# Changes to a minibinder against a Paenibacillus rubrerythrin family protein

The target is a rubrerythrin family protein from Paenibacillus, or possibly one domain of it.

Target sequence: MHTKALSPHETAYLSDKLPYRDFRRLMAQLQWSVNHTATRIRAYAALVKLAPTAEQADEFERMMQEEKAYFALLEQFFVELQGVPPKAEPAALTFSTYEGGLRQAILWEREAIRQYRDTYLLTPSRRVRDLFWYGMSDGADHLAGLMLLLLPSPTDASYI

Starting binder sequence: LFEFVEGIQRDMRAVADTVSAALAADKVEAEFTDPGSQAGIDNAISQRRLTHFLRQLDVLNAIMERYLNPERARRS

Backbone model:
């Protein structure tokens, strides 16, 4: 592939290690992901309380637990890279109604999968790609569930 | 409302396309080298997850199309 000898730094990069600048970007994205996941956990906890039915509350409880599990994976990776746990700095919730919370959660999940996709593309590292694919997969699944909760029941539509 | 729904669909499609392309590239390399290896098995597991994701996206798109089409159909 390459026709000239690589420096030790270039060799480390090709051995699936990031250059210093790209590592700083990865750490910024990881910190952002910790904060954003903490925000979504709080959002789903609030939606459990706002949900008009027990079935809908159960859906938000499930999504909250899945985000907690993902937070633990992000935390583990942060510790692997830094030796200390991250300090989560979640955003304040800006909704007080059920529909407002649904719409905000959808916007946050969209923001998350866009950011995770950018991080996934940053490096060919399997460790990074598996972590952020996990996040993108959960986020897309949550988007589908949130869209169904925002729209009229598809069961009613299917009877027609 | 339609622009909101279209944004969601676009973001989910971008994820699927990105991961599909990456997994297809990894699969070709794994099959060339050692398809029974752990890397080949991990790629297959990720491909199954992507297949499930695409089915959810297709089901959601079909459901949403039913909801949106009645509203748009009233104009014609």
């Amino acid at each position: 592939m390459h026709t000239k000898a690589l420096s030790p730094h270039e060799t480390a990069y090709l051995s699936d290690k990031l250059p210093y600048r790209d590592f700083r970007r990865l750490m910024a994205q990881l910190q952002w992901s910790v904060n954003h996941t903490a925000t979504r956990i709080r959002a789903y906890a609030a939606l459990v309380k706002l949900a008009p039915t027990a079935e809908q509350a159960d859906e938000f409880e499930r999504m909250m637990q899945e985000e907690k599990a993902y937070f633990a994976l992000l935390e583990q990776f942060f510790v692997e890279l830094q030796g200390v746990p991250p300090k989560a700095e979640p955003a304040a919730l800006t909704f007080s109604t059920y529909e407002g919370g649904l719409r905000q959660a959808i916007l946050w999940e969209r923001e998350a999968i866009r950011q995770y996709r950018d991080t996934y593309l940053l490096t060919p590292s399997r460790r990074v790609r598996d972590l952020f694919w996990y996040g993108m997969s959960d986020g897309a699944d949550h988007l589908a569930g949130l869209m169904l909760l925002l729209l009229p029941s598809p069961t009613d539509a299917s009877y027609i | 409302l339609f622009e909101f729904v279209e944004g969601i669909q676009r973001d989910m499609r971008a994820v699927a396309d990105t991961v599909s392309a990456a997994l297809a590239a990894d699969k070709v390399e794994a099959e060339f080298t050692d398809p029974g290896s752990q890397a080949g098995i991990d790629n297959a597991i990720s491909q199954r997850r992507l297949t499930h994701f695409l089915r959810q996206l297709d089901v959601l798109n079909a459901i949403m199309e039913r909801y949106l089409n009645p509203e748009r159909a009233r104009r014609s």

All structures and binding effects described here are computed, not measured.

## Alanine 39 to aspartate

The first trial evaluates alanine 39 to aspartate, and the binder is predicted to hold the target far more loosely than the starting design, which serves as the reference. Ala39, in the binder's second helix, only grazes target Arg126. An aspartate might be expected to pair with that arginine, but the variant cannot be placed reliably. A nearby opposite charge evidently does not guarantee a gain.

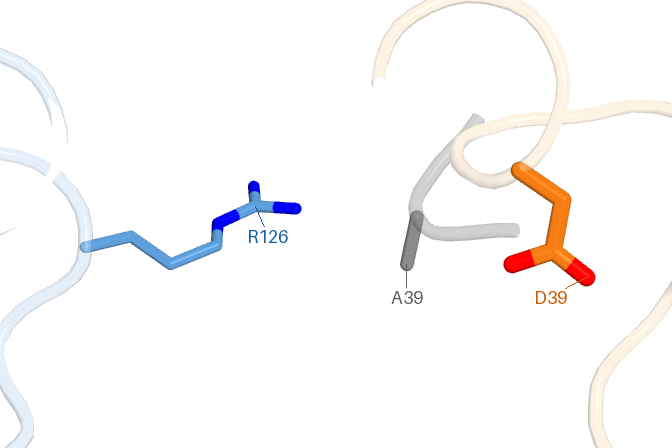
Alanine 39 to aspartate near target Arg126, overlaid on the earlier pose, with the old side chain gray, the new one orange and the target blue. Here and below, any dashes link polar atoms that lie close in one sampled model; the discussion ignores those that don't recur across predictions.

## Phenylalanine 53 to histidine

When phenylalanine 53 to histidine is introduced, the predicted complex is weaker. In the reference, this second-helix ring rests against target Ala140; with histidine, the binding position is uncertain. The more polar ring is probably a poor partner for a nonpolar surface.

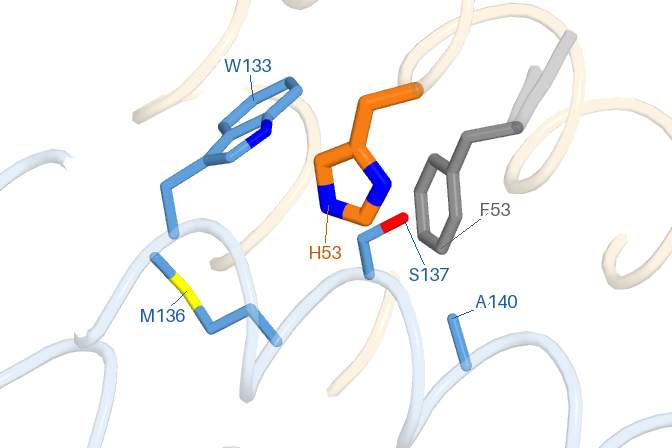
Phenylalanine 53 to histidine, with target Trp133, Met136, Ser137 and Ala140.

## Arginine 49 to glutamine and leucine 57 to alanine

Together, arginine 49 to glutamine and leucine 57 to alanine amount to a predicted setback. Binder Arg49 lies against target Trp133, whereas the glutamine finds no lasting partner. Position 57, also in the second helix, makes no consistent target contact in either form. The lost tryptophan contact could matter, as could support from the leucine within the binder, and the trial cannot separate them.

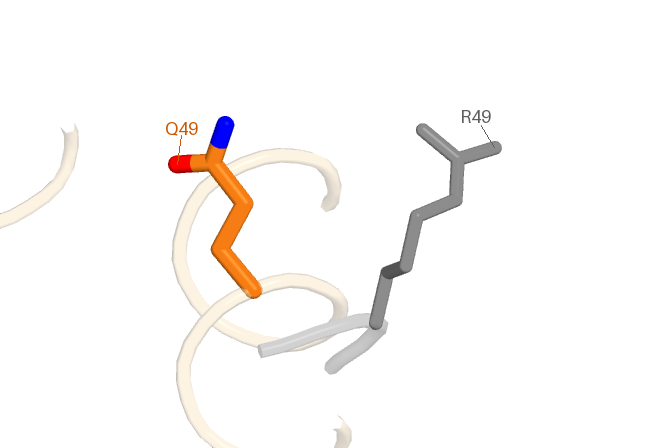
Arginine 49 to glutamine, with the old binder overlaid on the new pose and no target residue close enough to draw.

## Serine 46 to tryptophan and arginine 49 to isoleucine

With serine 46 to tryptophan and arginine 49 to isoleucine included, the binder is expected to underperform the reference. Binder Ser46 brushes target Trp133 and Arg49 leans on it, but neither hydrophobic replacement keeps hold of the target. The binder shifts, bringing its Phe2 against target Ser153 and its Gln9 into hydrogen bonding with target Asp141. These new contacts apparently do not compensate.

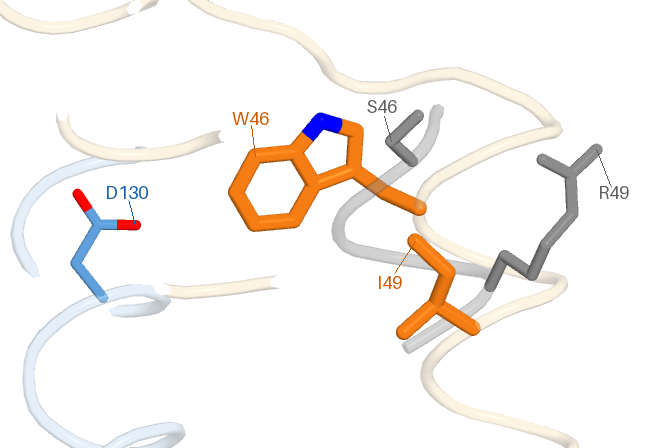
Serine 46 to tryptophan and arginine 49 to isoleucine, with target Asp130 and the old binder overlaid on the new pose.

## Aspartate 42 to lysine

The interaction made by the aspartate 42 to lysine variant loses predicted strength against the reference. Asp42, in the binder's second helix, forms a salt bridge with target Arg126, and the variant has no dependable placement. Reversing the charge plausibly turns attraction into repulsion.

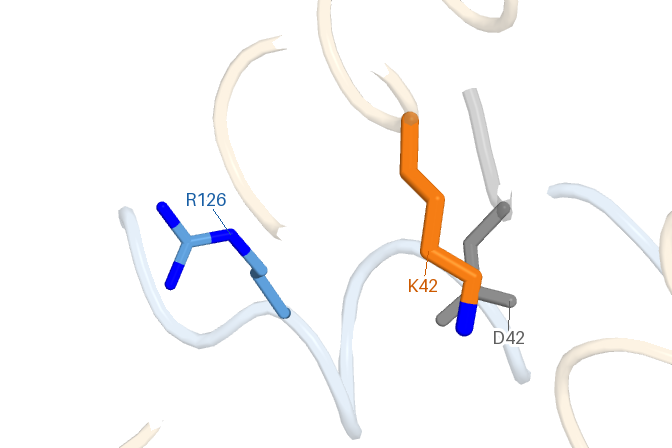
Aspartate 42 to lysine, with target Arg126.

## Alanine 39 to serine and isoleucine 63 to phenylalanine

Modelling indicates that alanine 39 to serine with isoleucine 63 to phenylalanine greatly weakens the interface. In the reference, binder Ala39 skims target Arg126 and binder Ile63 sits against target Leu148. The variant's position is unresolved. Position 39 may dislike polar groups, which would fit the aspartate result, or the ring may crowd position 63.

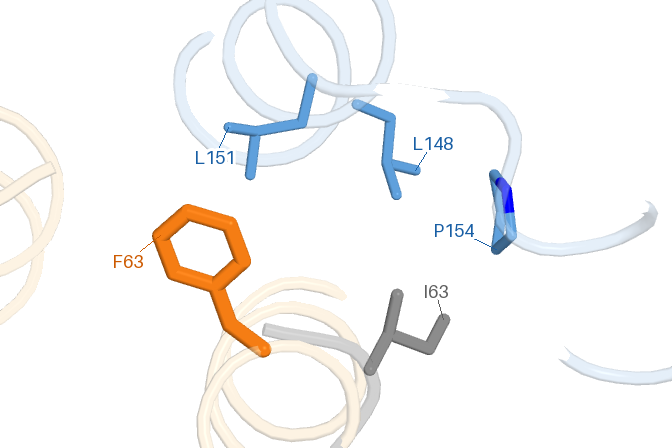
Isoleucine 63 to phenylalanine, overlaid on the earlier pose, with target Leu148, Leu151 and Pro154.

## Aspartate 11 to glutamate and tyrosine 67 to serine

This trial evaluates aspartate 11 to glutamate with tyrosine 67 to serine, and the result is a looser predicted binder. Asp11, in the binder's first helix, forms salt bridges with target Arg110 and Arg114. Binder Tyr67 hydrogen-bonds to the backbone of target Pro152. No reliable arrangement emerges for the variant. Glutamate keeps the charge but lengthens the side chain, while serine keeps a hydroxyl but probably cannot reach as far as tyrosine.

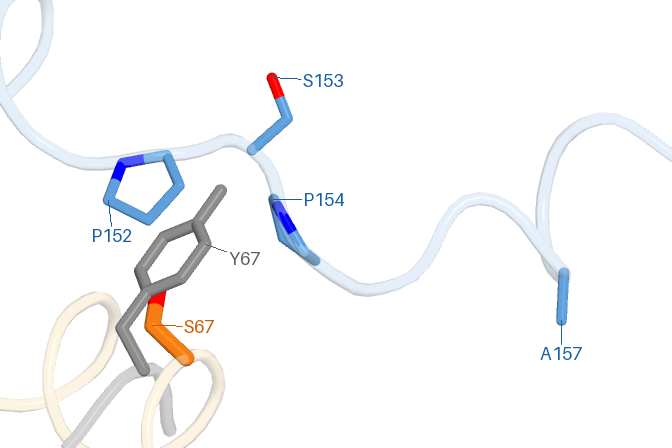
Tyrosine 67 to serine, with target Pro152, Ser153, Pro154 and Ala157.

## Arginine 49 to valine

When arginine 49 to valine is introduced alone, the computed complex is weaker. The long arginine side chain reaches target Trp133, while the valine variant cannot be positioned with confidence. Short, branched valine probably lacks that reach, and it is also less favorable in a helix.

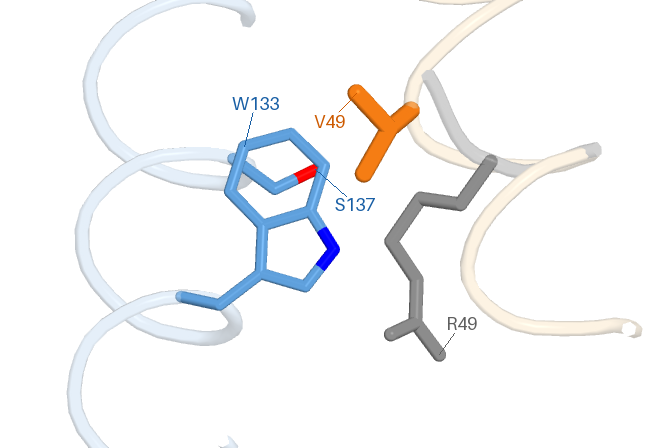
Arginine 49 to valine, overlaid on the earlier pose, with target Trp133 and Ser137.

## Aspartate 11 to arginine and leucine 60 to glutamine

Combining aspartate 11 to arginine with leucine 60 to glutamine brings a large predicted setback. The first change puts a positive charge where the binder paired with target Arg110 and Arg114. The second replaces a leucine that lies against target Ala144 and Met147. The binding position becomes uncertain. Charge repulsion is a likely contributor, though neither change is tested alone.

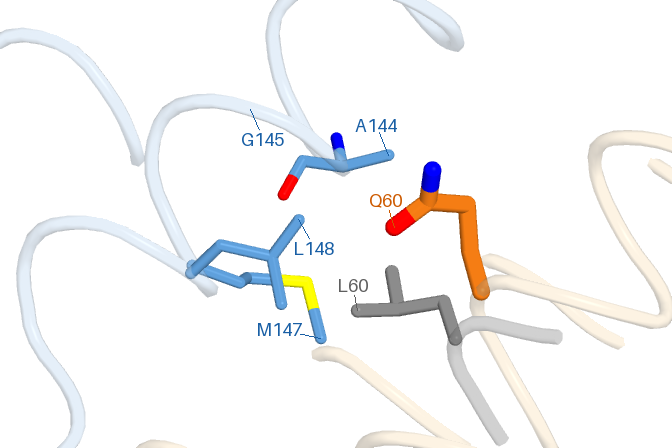
Leucine 60 to glutamine, overlaid on the earlier pose, with target Ala144, Gly145, Met147 and Leu148.

## Isoleucine 8 to glutamate and leucine 50 to glutamine

As long as isoleucine 8 to glutamate and leucine 50 to glutamine are included, the binder is expected to fall far short of the reference. Its first-helix Ile8 nestles among target Ile106, Arg110, Leu143 and Met147, and its Leu50 meets target Trp133. The variant finds no convincing placement. Both changes put polar groups at hydrophobic contacts, where shedding water is probably costly.

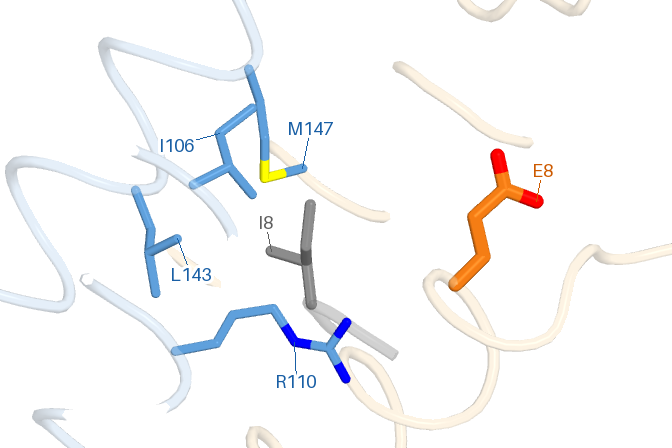
Isoleucine 8 to glutamate, overlaid on the earlier pose, with target Ile106, Arg110, Leu143 and Met147.

## Aspartate 11 to asparagine

The interaction made by the aspartate 11 to asparagine variant loses much of its predicted strength. Asparagine is nearly the same shape as aspartate but cannot form salt bridges with target Arg110 and Arg114, and the variant has no well-defined pose. This isolated change strongly suggests that the negative charge itself matters.

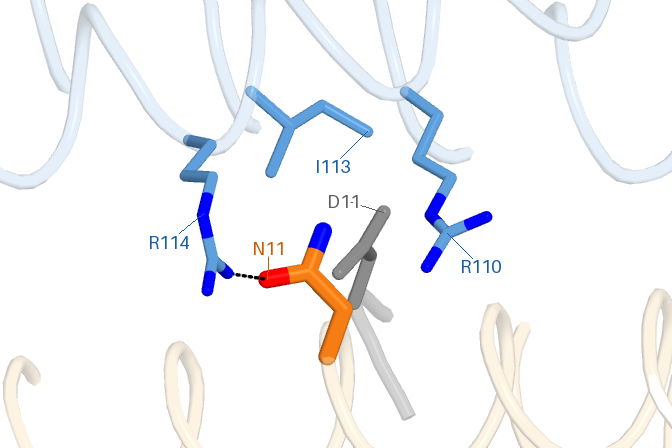
Aspartate 11 to asparagine, with target Arg110, Ile113 and Arg114.

## Aspartate 26 to leucine

Modelling indicates that aspartate 26 to leucine greatly strengthens the interface, and this variant becomes the reference. Neither side chain at this first-helix position consistently touches the target, but the whole binder shifts. Its Leu1 now meets target Leu150, and its Asp11 and Met12 settle against target Arg110. Binder Met12 leaves target Ala140, while binder Val19 and Leu50 leave target Trp133.

Direct contacts at position 26 do not explain the gain. Leucine favors helices more than aspartate does, so it may act through the binder's own shape.

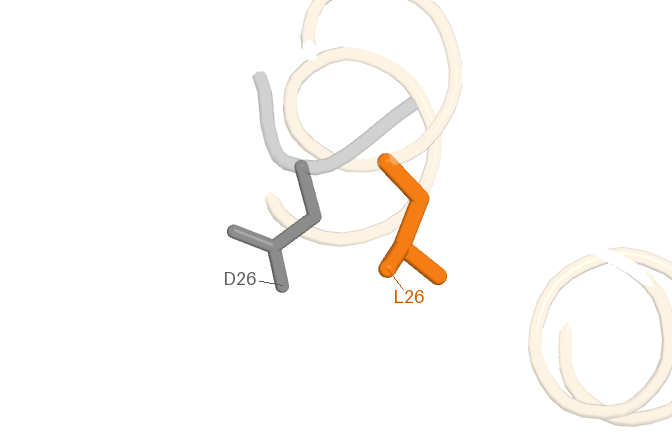
Aspartate 26 to leucine, with the old binder overlaid on the new pose and no target residue close enough to draw.

## Isoleucine 8 to lysine and leucine 50 to serine

Here isoleucine 8 to lysine is evaluated with leucine 50 to serine, and the binder is predicted to be far looser than the new reference. In that reference, binder Ile8 touches target Ile106, Arg110 and Met147, and binder Leu50 lies against target Tyr120. The variant cannot be located reliably. Two different polar pairs have now fared badly, suggesting that at least one of these positions needs a hydrophobic side chain.

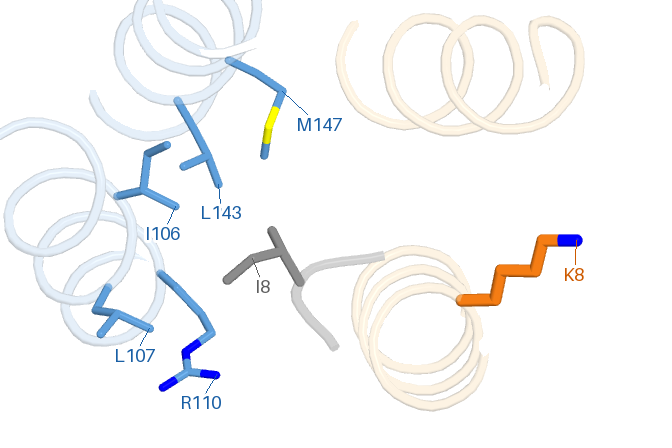
Isoleucine 8 to lysine, overlaid on the earlier pose, with target Ile106, Leu107, Arg110, Leu143 and Met147.

## Arginine 49 to glutamine and proline 70 to arginine

When arginine 49 to glutamine and proline 70 to arginine are introduced, the predicted complex is tighter, and both changes join Leu26 in the reference. Binder Arg49 had a salt bridge with target Asp130. Gln49 instead hydrogen-bonds to target Tyr120, Arg126 and Asp130, while keeping the close contact and backbone hydrogen bond with target Trp133. Binder Ser46 gains hydrogen bonds to target Tyr120, Arg126 and Arg129. At position 70, proline has no lasting target contact, and arginine only brushes target residues Pro152 to Pro154.

A neutral amide may suit this arginine-rich patch, and removing proline may steady the end of the second helix, but neither change can claim the credit alone. Gln49 was part of a setback earlier, so its effect may depend on the pose or the accompanying change.

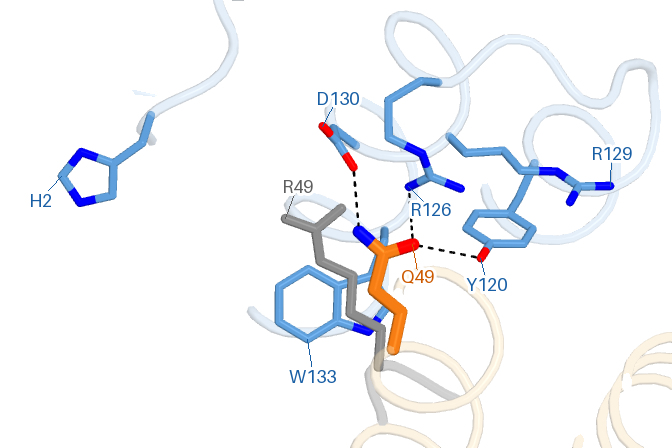
Arginine 49 to glutamine, with target His2, Tyr120, Arg126, Arg129, Asp130 and Trp133.

## Leucine 60 to asparagine

Leucine 60 to asparagine is, in summary, a neutral change in predicted binding, and the reference stands. Asparagine retains the leucine's contacts with target Leu143 and Ala144 and adds hydrogen bonds to the backbone of target Ala140 and Ala144. Elsewhere, binder Ile8 gains contact with target Leu143 and binder Arg70 with target Pro154, but binder Asp42 loses its salt bridge to target Arg126. The gains and losses seem to balance.

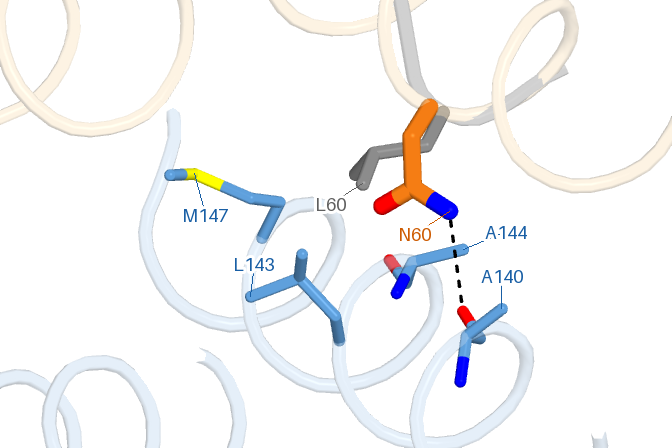
Leucine 60 to asparagine, with target Ala140, Leu143, Ala144 and Met147.

## Aspartate 11 to glutamate

With aspartate 11 to glutamate alone, the binder is expected to track the reference closely, and the change is not kept. Aspartate forms salt bridges with target Arg110 and Arg114, while glutamate bridges to Arg114 and simply rests against Arg110. Charge appears to matter more than length. This casts suspicion on Ser67 in the earlier paired trial, although that trial used a different reference.

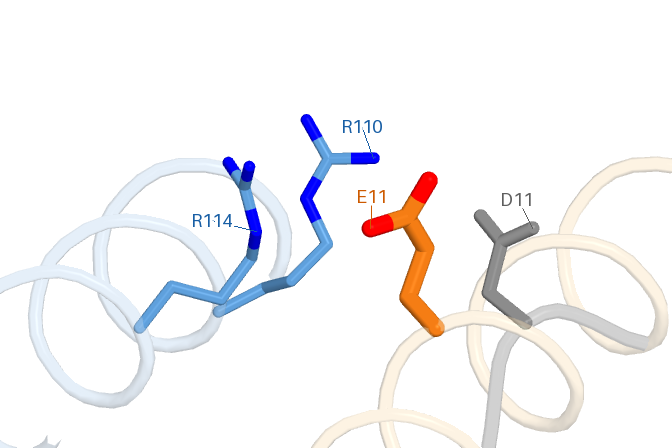
Aspartate 11 to glutamate, with target Arg110 and Arg114.

## Isoleucine 45 to glutamate and glutamine 56 to leucine

The variant carrying isoleucine 45 to glutamate and glutamine 56 to leucine keeps about the predicted strength of the reference, without replacing it. Binder Glu45 preserves the isoleucine's contact with target Arg126 but sits near the like charge of target Asp130. Binder Leu56 still covers target Ser137 and Ala140, without the glutamine's hydrogen bonds to Ser137. Binder Asp11 also loses its salt bridge to target Arg114. The contacts do not explain why these losses cost so little.

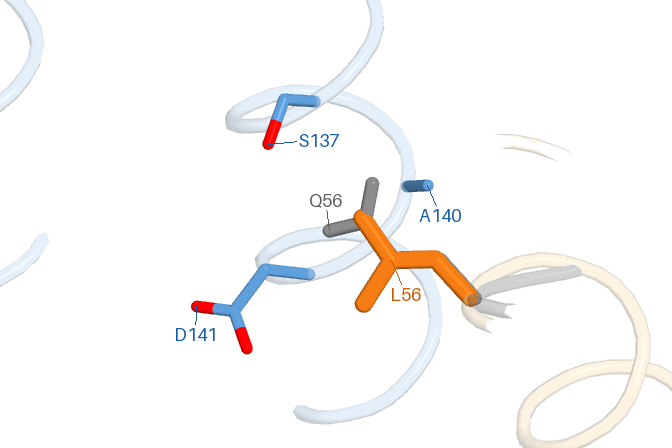
Glutamine 56 to leucine, with target Ser137, Ala140 and Asp141.

## Alanine 22 to tyrosine and serine 46 to glutamine

Modelling indicates that alanine 22 to tyrosine with serine 46 to glutamine leaves binding about level, so the reference is unchanged. In the binder's first helix, Tyr22 presses against target Leu121, which alanine only grazes. Binder Gln46 touches target Arg129 but gives up the serine's hydrogen bonds. Binder Gln49 loses its bond to target Arg126, binder Thr18 loses close packing with target Arg117, and binder Arg70 gains contact with target Pro154. Added packing may offset the thinner polar network.

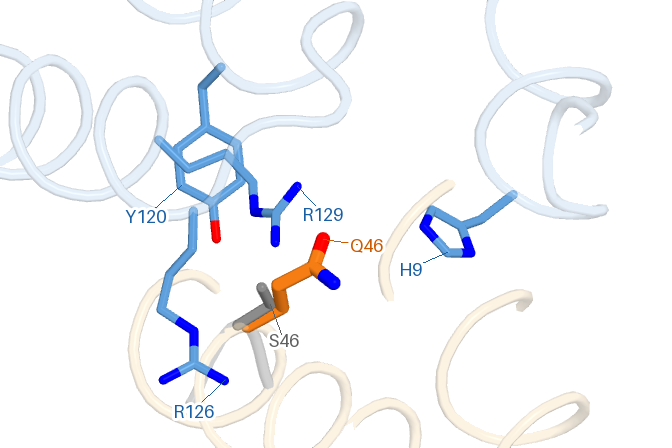
Serine 46 to glutamine, with target His9, Tyr120, Arg126 and Arg129.

## Phenylalanine 53 to valine and tyrosine 67 to phenylalanine

This trial evaluates phenylalanine 53 to valine with tyrosine 67 to phenylalanine, and the binder is predicted to be about as tight as the reference, which is retained. Binder Phe53 spans target Ile113, Met136 and Ala140, whereas valine reaches only Met136. Binder Phe67 lies against target Leu151 and Pro152 just as tyrosine does. Set beside the histidine result, this suggests that nonpolar character matters more than size at position 53. The hydroxyl at position 67 appears dispensable in this pose.

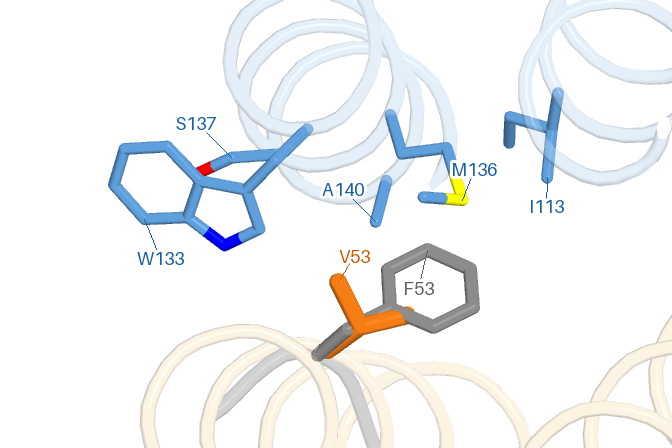
Phenylalanine 53 to valine, with target Ile113, Trp133, Met136, Ser137 and Ala140.

## The final design and what the target favors

The best design carries aspartate 26 to leucine, arginine 49 to glutamine and proline 70 to arginine. It is predicted to bind far better than the starting design, and its interface is modelled with confidence.

Final binder sequence: LFEFVEGIQRDMRAVADTVSAALAALKVEAEFTDPGSQAGIDNAISQRQLTHFLRQLDVLNAIMERYLNRERARRS

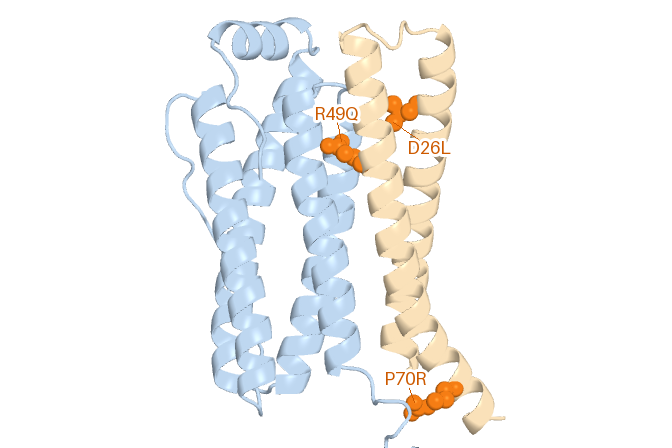
The final complex, with the target pale blue, the binder pale orange and the side chains that differ from the start as orange spheres.

On the binder's first helix, the predictions favor an acidic residue at position 11, facing target Arg110 and Arg114. Beside it, hydrophobic Phe4, Ile8, Met12 and Val15 cover a target surface that includes Ile106, Leu107, Ile113, Leu143 and Met147. Leucine is favored over aspartate at binder position 26, although it lies outside the interface.

On the second helix, the favored design sets Asp42, Ser46 and Gln49 against the polar patch formed by target Tyr120, Arg126, Arg129 and Asp130, with Gln49 also touching target Trp133. Binder Leu50, Phe53 and Ile63 supply nonpolar packing, and a ring at position 67 meets target Leu151 and Pro152. Binder positions 22, 45, 46, 56 and 60 tolerate the alternatives tried on the best design, without a predicted gain.

The predictions argue against neutralizing binder position 11, reversing the charge at 42, or placing aspartate at 39, histidine at 53 or valine at 49. They also disfavor making positions 8 and 50 polar together.